# Reading the interface between a minibinder and a UPF0102 protein

The target is the Paenibacillus UPF0102 protein DFQ01_103282, possibly one domain of it: MIRPKRSRIETGRLGEEAAAAYLATAGYRILSRNWRCKAGEMDIAAEHNGTLVIVEVRTRTLGSSSAFGMAVESIDARKAYKVRLVAEAYIQSNKLYNMPVRCDAITVTLAQDGTAADITQLQGVF

The starting design is a 66-residue minibinder: QRFRREVIDLGAMDEAELIAELERARRRVRRAAASPRSTPAQIDYLMGQARIIRFKLRAVRKALRQ

This is the structural model for those sequences.
């Protein structure tokens, strides 16, 4: 059975959907998705036990041979700084002053049919 | 196909704990690379996790120097 190659945009959308569903099941309240500002874009903003949690989602498809096509989106100091700038803008825009902030990464693998096969939440990365 | 979930609280870890977590992540990569069941995408996924943990370790080390 031959399956069409999934676009990078669709893979990212499915991964973000899986991450948001996972967080909701884990007791997080989803506040925003794909929020944008001058400093960049944030994938998910959520609240959990009084903490604002800003989440970057990284998605891979099982069986893909082009896994390294996403190398330019590596986690590094520049990305971490951008994530925190976007988090600060989000707080200002939504008046969430004085909330503790945590910045997480969620890594997702998708099966070829688009369902999530693995989700790992790496808390406090940024 | 079995759905897997894992939570790793890197923010709560000190330098020694992050070193250990990075070694654990690298062992997962080596096991996957040695397994005939693993695909290149699965290996890359685990390598990506190891890189995130290494990034956190480097950030903690930088903060300790200040």
């Amino acid at each position: 059975m031959i399956r069409p190659k999934r676009s990078r945009i669709e893979t990212g959308r499915l991964g973000e959907e899986a991450a948001a569903a996972y967080l909701a099941t884990a007791g997080y309240r989803i506040l925003s998705r794909n929020w944008r500002c001058k400093a960049g874009e944030m994938d998910i903003a959520a609240e959990h036990n009084g903490t604002l949690v800003i989440v970057e989602v990284r998605t891979r498809t099982l069986g893909s041979s082009s896994a390294f096509g996403m190398a330019v989106e590596s986690i590094d100091a520049r990305k971490a700084y951008k994530v925190r700038l976007v988090a600060e803008a989000y707080i200002q825009s939504n008046k969430l002053y004085n909330m503790p902030v945590r910045c997480d990464a969620i890594t997702v693998t998708l099966a070829q049919d688009g369902t999530a096969a693995d989700i790992t939440q790496l808390q406090g990365v940024f | 196909q079995r759905f897997r979930r894992e939570v790793i609280d890197l923010g709560a870890m000190d330098e020694a704990e992050l070193i250990a977590e990075l070694e654990r992540a690298r062992r997962r990569v080596r096991r996957a690379a040695a397994s005939p069941r693993s695909t290149p995408a699965q290996i890359d996924y685990l390598m990506g996790q190891a890189r995130i943990i290494r990034f956190k370790l480097r950030a903690v080390r930088k903060a300790l120097r200040q």

The binder's first strand pairs with a target strand, its backbone hydrogen bonds spanning target Ala117 to Gln123. Its second helix lies across target Thr107 and Thr120, between a loop carrying Leu62 and a hydrophobic patch formed by Ile75, Leu122 and Val125.

Every structure here, and every gain, loss or tie, is a computational estimate rather than a measurement. Each trial alters the running best, initially the starting design.

## Trial 1

Problem: What does p.Asp9Ser do in the binder's first strand?

Solution: It scores far below the running best. Asp9 only grazes target Gln123, yet with serine the complex cannot be modelled confidently. So faint a contact does not explain the loss; the aspartate may support the binder's own shape.

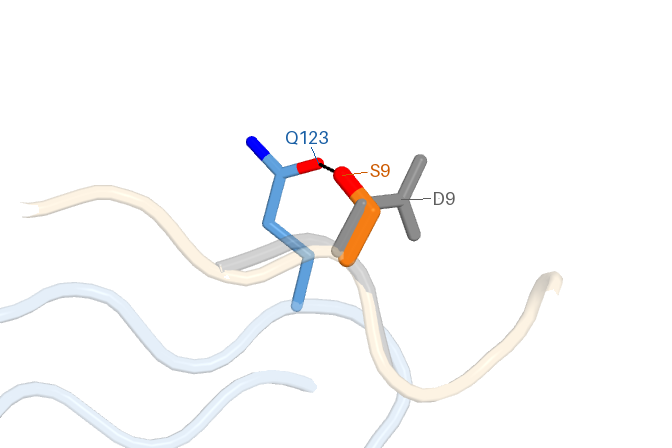
Binder p.Asp9Ser near target Gln123, with the old side chain gray, the new one orange and target residues blue. Each close-up shows one of several predicted models, with close polar atoms joined by dashes; only those that persist from model to model count as bonds in the text.

## Trial 2

Problem: How does p.Leu10Phe fare in the loop just after that strand?

Solution: It is expected to hurt badly. Leu10 rests against target Leu122, and its backbone hydrogen-bonds to that of target Gln123. Phenylalanine yields no dependable binding arrangement. It is still hydrophobic, so its larger, rigid ring may be the difficulty.

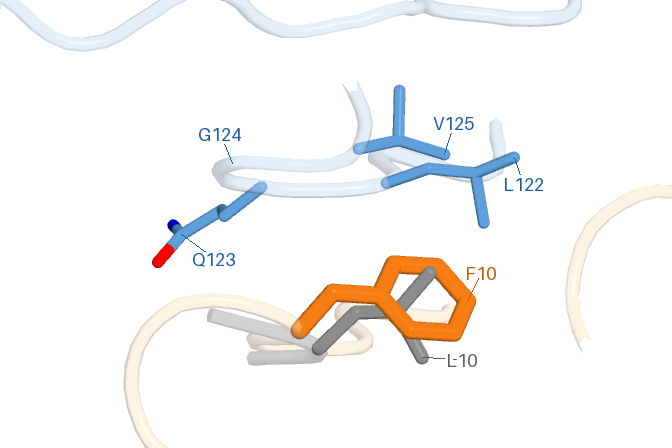
Binder p.Leu10Phe with target Leu122, Gln123, Gly124 and Val125.

## Trial 3

Problem: What follows from p.Phe55Lys, late in the binder's second helix?

Solution: The variant scores far lower. Phe55 covers target Ile75, Asp76, Ala77, Ala80 and Val125, while the lysine variant has no reliable placement. A flexible, charged chain is probably a poor cover for this mostly nonpolar patch, even with an aspartate nearby.

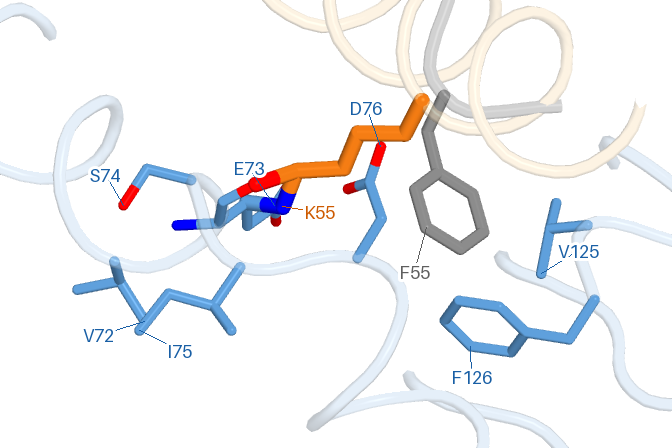
Binder p.Phe55Lys with target residues including Ile75, Asp76 and Val125.

## Trial 4

Problem: Asparagine is close to leucine in size, so what does p.Leu10Asn do?

Solution: This substitution is expected to hurt severely. The model no longer settles on a trustworthy complex. Where leucine offers target Leu122 a hydrocarbon surface, asparagine offers a polar amide, suggesting that similar size is not enough.

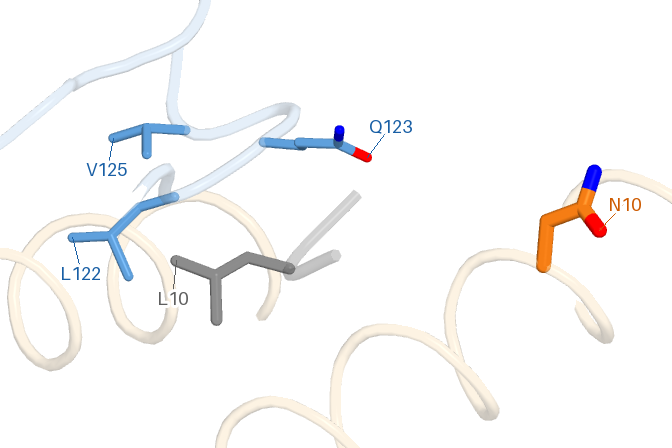
Binder p.Leu10Asn, laid onto the earlier design's pose, with target Leu122, Gln123 and Val125.

## Trial 5

Problem: What comes of p.Asp44Met, early in the binder's second helix?

Solution: It scores well below the running best. Asp44 forms a salt bridge with target Arg60 and touches Ala67; methionine contacts target Val72 instead. Binder Tyr45 also loses its hydrogen bond to the backbone of target Thr107 and its packing against Val108 and Thr109. Removing the charge pair may shift this part of the helix.

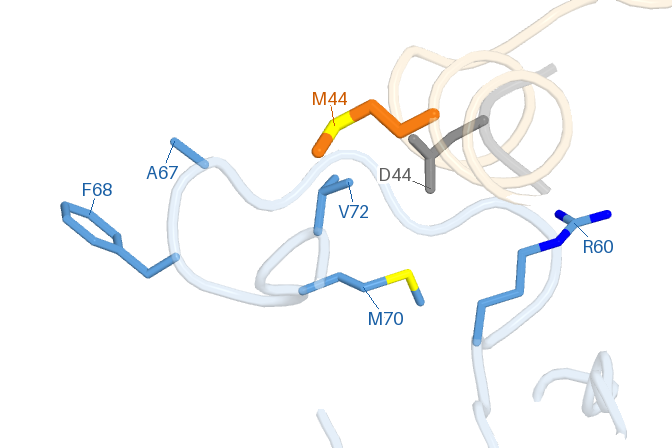
Binder p.Asp44Met with target residues including Arg60, Ala67 and Val72.

## Trial 6

Problem: How does p.Arg5Ile affect the binder's first strand?

Solution: It is expected to hurt. Both side chains lie against target Tyr22, but contacts disappear elsewhere: binder Ala41 with target Leu62, the Asp44 salt bridge with target Arg60, and the Tyr45 bond to target Thr107's backbone. Although isoleucine generally suits strands, it may alter how the whole binder sits.

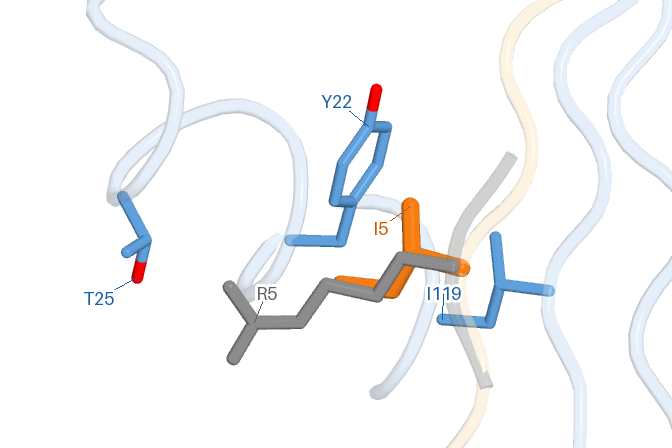
Binder p.Arg5Ile with target Tyr22, Thr25 and Ile119.

## Trial 7

Problem: Where does p.Leu10Val leave the binder?

Solution: It scores about level with the running best, which stays. Valine keeps the contact with target Leu122 and the backbone bond to Gln123, and adds Val125. Elsewhere, binder Thr39 gains packing while Phe3, Tyr45 and Gln49 lose some. Given the phenylalanine and asparagine results, position 10 appears to need a compact aliphatic residue.

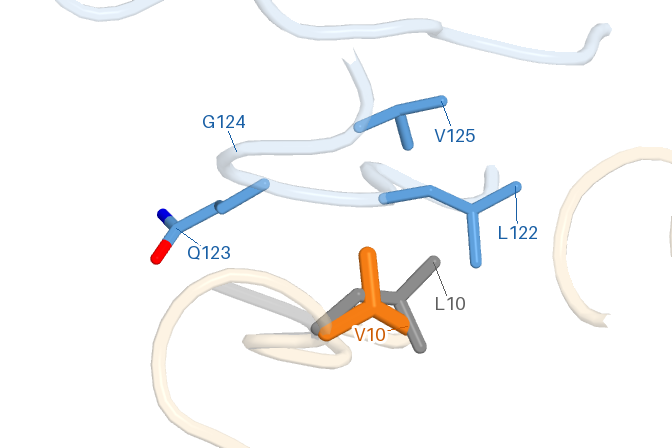
Binder p.Leu10Val with target Leu122, Gln123, Gly124 and Val125.

## Trial 8

Problem: What is the effect of p.Thr39Ile, in the loop before the binder's second helix?

Solution: The design scores below the running best. Thr39 just brushes target Gly63, whereas isoleucine packs against Leu62. That hydrophobic pairing looks attractive and does not explain the decline; the extra bulk may sit awkwardly in the loop.

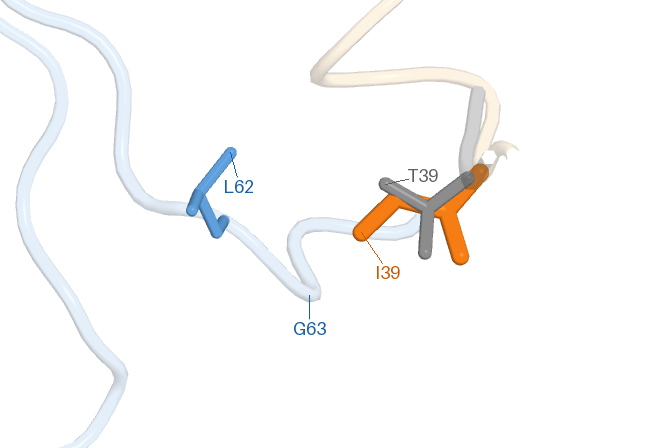
Binder p.Thr39Ile with target Leu62 and Gly63.

## Trial 9

Problem: Methionine is also nonpolar, so how does p.Phe55Met compare?

Solution: A large drop puts it below the running best. Phenylalanine's packing across the target patch around Ile75 and Val125 gives way to an uncertain placement. Since methionine, like lysine, is a flexible chain, the flat ring probably matters as well as hydrophobicity.

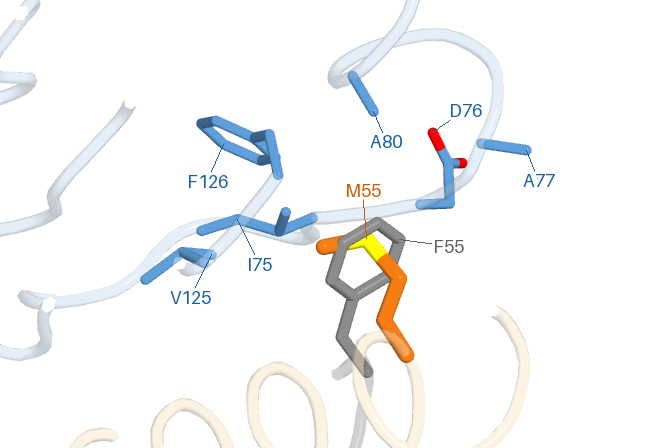
Binder p.Phe55Met with target Ile75, Asp76, Ala77, Ala80, Val125 and Phe126.

## Trial 10

Problem: What happens with p.Phe3Leu, just ahead of the binder's first strand?

Solution: It is expected to help, and becomes the running best. Leucine keeps phenylalanine's contacts with target Ala116, Ala117 and Ile119 and adds Asp118. The smaller, more adaptable side chain may fit more closely where the strands begin to pair.

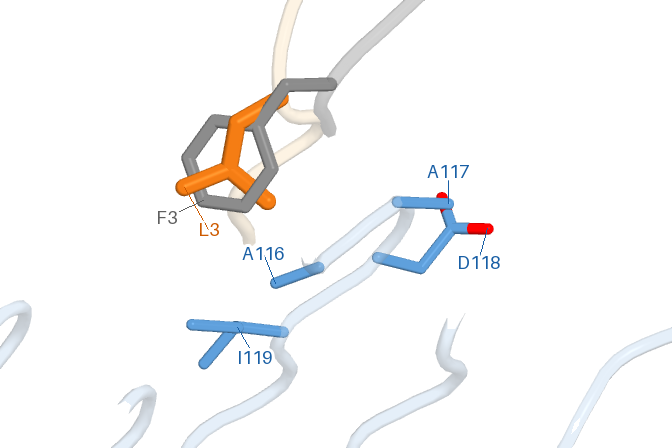
Binder p.Phe3Leu with target Ala116, Ala117, Asp118 and Ile119.

## Trial 11

Problem: How does p.Tyr45His fare in the binder's second helix?

Solution: It makes no clear difference and is not kept. Tyr45 packs against target Arg60, Thr107, Val108 and Thr109, and hydrogen-bonds to Thr107, including its backbone. Histidine packs only against Thr107 and bonds to Thr109. A smaller polar ring seems adequate on this threonine-rich surface.

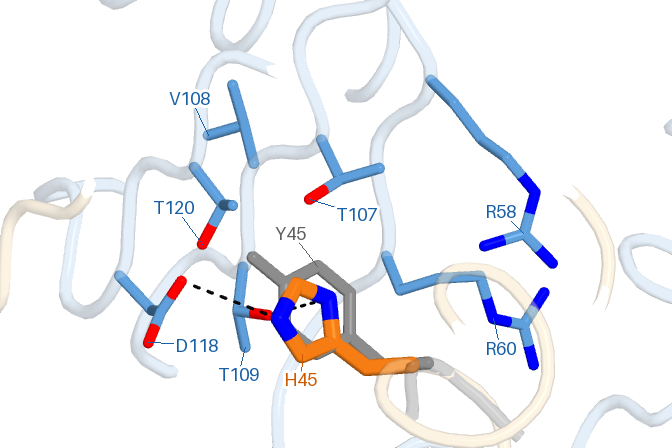
Binder p.Tyr45His with target residues including Arg60, Thr107, Val108 and Thr109.

## Trial 12

Problem: What does p.Ala59Gln do near the end of that helix?

Solution: It scores lower than the running best. Ala59 has no consistent target contact, and glutamine only skims target Val125. Binder Tyr45 gains a hydrogen bond to target Asp118, so the contacts leave the decline unexplained.

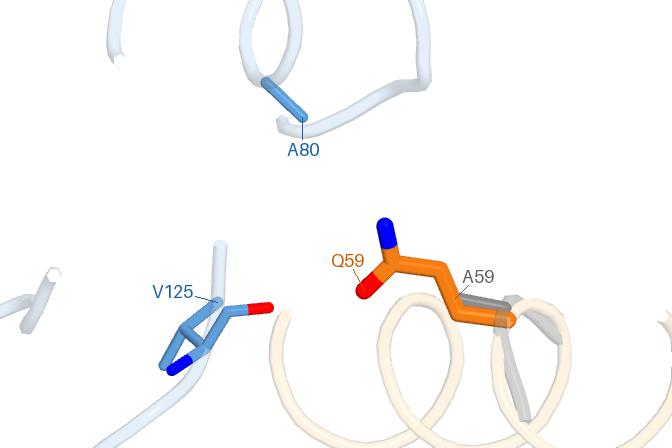
Binder p.Ala59Gln with target Ala80 and Val125.

## Trial 13

Problem: What results from p.Ala41Tyr, at the start of the same helix?

Solution: It is expected to hurt greatly. Ala41 sits against target Leu62 and Ser64; tyrosine contacts Arg60, Leu62 and Thr109. Binder Ile52 picks up target Val72, but Tyr45 loses its packing and hydrogen bonds with target Thr107. The added ring probably wedges the helix out of position.

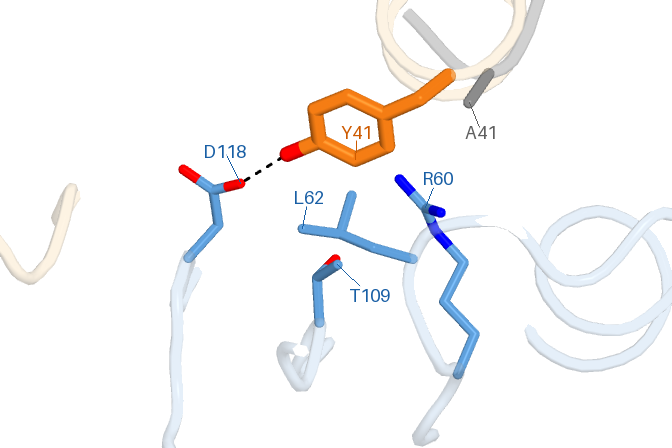
Binder p.Ala41Tyr, with the old binder laid onto the new pose, beside target Arg60, Leu62, Thr109 and Asp118.

## Trial 14

Problem: How does the binder's loop respond to p.Thr39Ala?

Solution: The variant roughly ties with the running best and is set aside. Threonine packs against target Gly63 in the current design, while alanine hardly reaches it. That contact and the hydroxyl both seem dispensable, which fits bulk being isoleucine's problem.

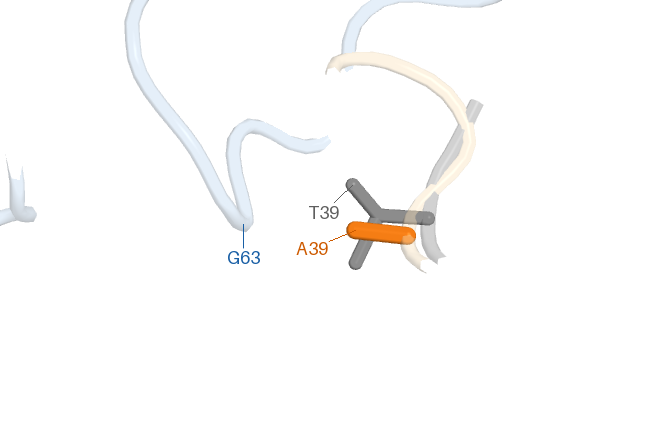
Binder p.Thr39Ala with target Gly63.

## Trial 15

Problem: What does p.Gln49Asn do midway along the binder's second helix?

Solution: It scores above the running best and replaces it, joining Leu3. Asparagine keeps glutamine's hydrogen bonds to target Thr107 and Thr120, and packs against both rather than Thr107 alone. Binder Tyr45 trades its bonds to target Thr107 for one to Thr120's backbone. The shorter amide may make the same bonds with less flexibility to give up.

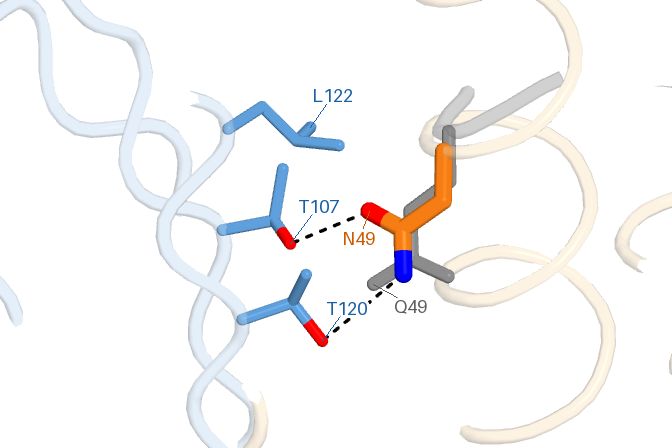
Binder p.Gln49Asn with target Thr107, Thr120 and Leu122.

## Trial 16

Problem: What is the outcome of p.Phe55His, which swaps one ring for another?

Solution: It is expected to hurt, though the loss is less drastic than with lysine or methionine. Histidine keeps target Ile75 and Asp76 and hydrogen-bonds to Ile75's backbone, but gives up Ala80 and Val125. Binder Asn49 also stops packing against target Thr107. A small polar ring apparently replaces only part of phenylalanine's coverage.

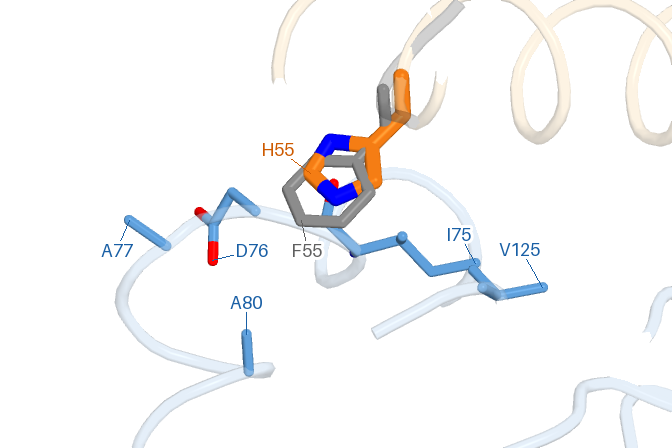
Binder p.Phe55His with target Ile75, Asp76, Ala77, Ala80 and Val125.

## Trial 17

Problem: What comes of p.Gly48Glu, also midway along that helix?

Solution: It is expected to help and is carried forward. Gly48 has no lasting target contact, whereas glutamate forms salt bridges with target Arg58 and Arg60 and packs against Arg58 and Thr107. Binder Tyr45 gains packing with target Arg60 and Thr120 while losing its bond to Thr120's backbone. Charge pairing is the likely benefit, and glutamate also favors helices more than glycine does.

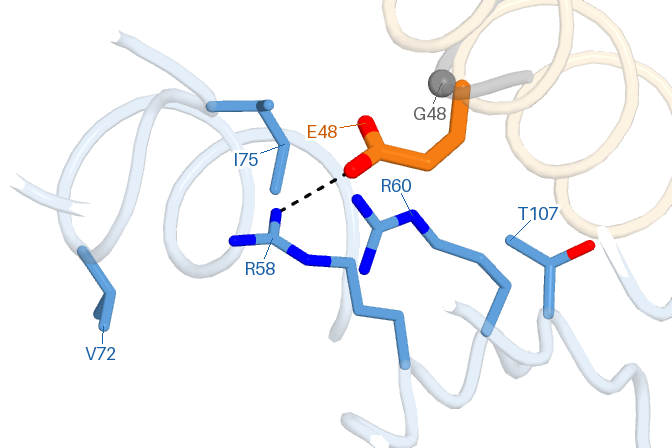
Binder p.Gly48Glu with target Arg58, Arg60, Val72, Ile75 and Thr107.

## What the target wants from a binder

The best design overall carries p.Phe3Leu + p.Gly48Glu + p.Gln49Asn and scores far above the start, with a confidently predicted interface: QRLRREVIDLGAMDEAELIAELERARRRVRRAAASPRSTPAQIDYLMENARIIRFKLRAVRKALRQ

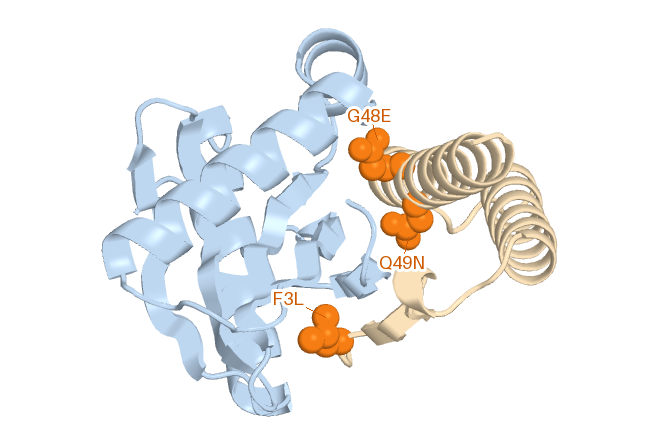
The final complex, with the target pale blue, the binder pale orange and side chains that differ from the start as orange spheres.

The predictions favor a binder strand whose residues 4, 6 and 8, followed by loop residues 10 and 11, make backbone bonds along target Ala117 to Gln123. Around this pairing, they prefer leucine at binder position 3, arginine over isoleucine at 5, aspartate over serine at 9, and leucine or valine at 10, against target Leu122.

Along the helix, they favor glutamate at binder position 48 for target Arg58 and Arg60, and aspartate over methionine at 44, although Asp44 ends up touching Arg60 without its earlier salt bridge. The target's threonines suit a polar ring at binder position 45 and a short amide at 49. Its hydrophobic patch suits phenylalanine at 55, beside the untested Ile52.

The predictions disfavor added bulk at binder positions 39, 41 and 59, an aromatic or polar residue at 10, and a flexible or polar replacement at 55. A new contact alone is no guarantee, since several variants gain one and still score lower.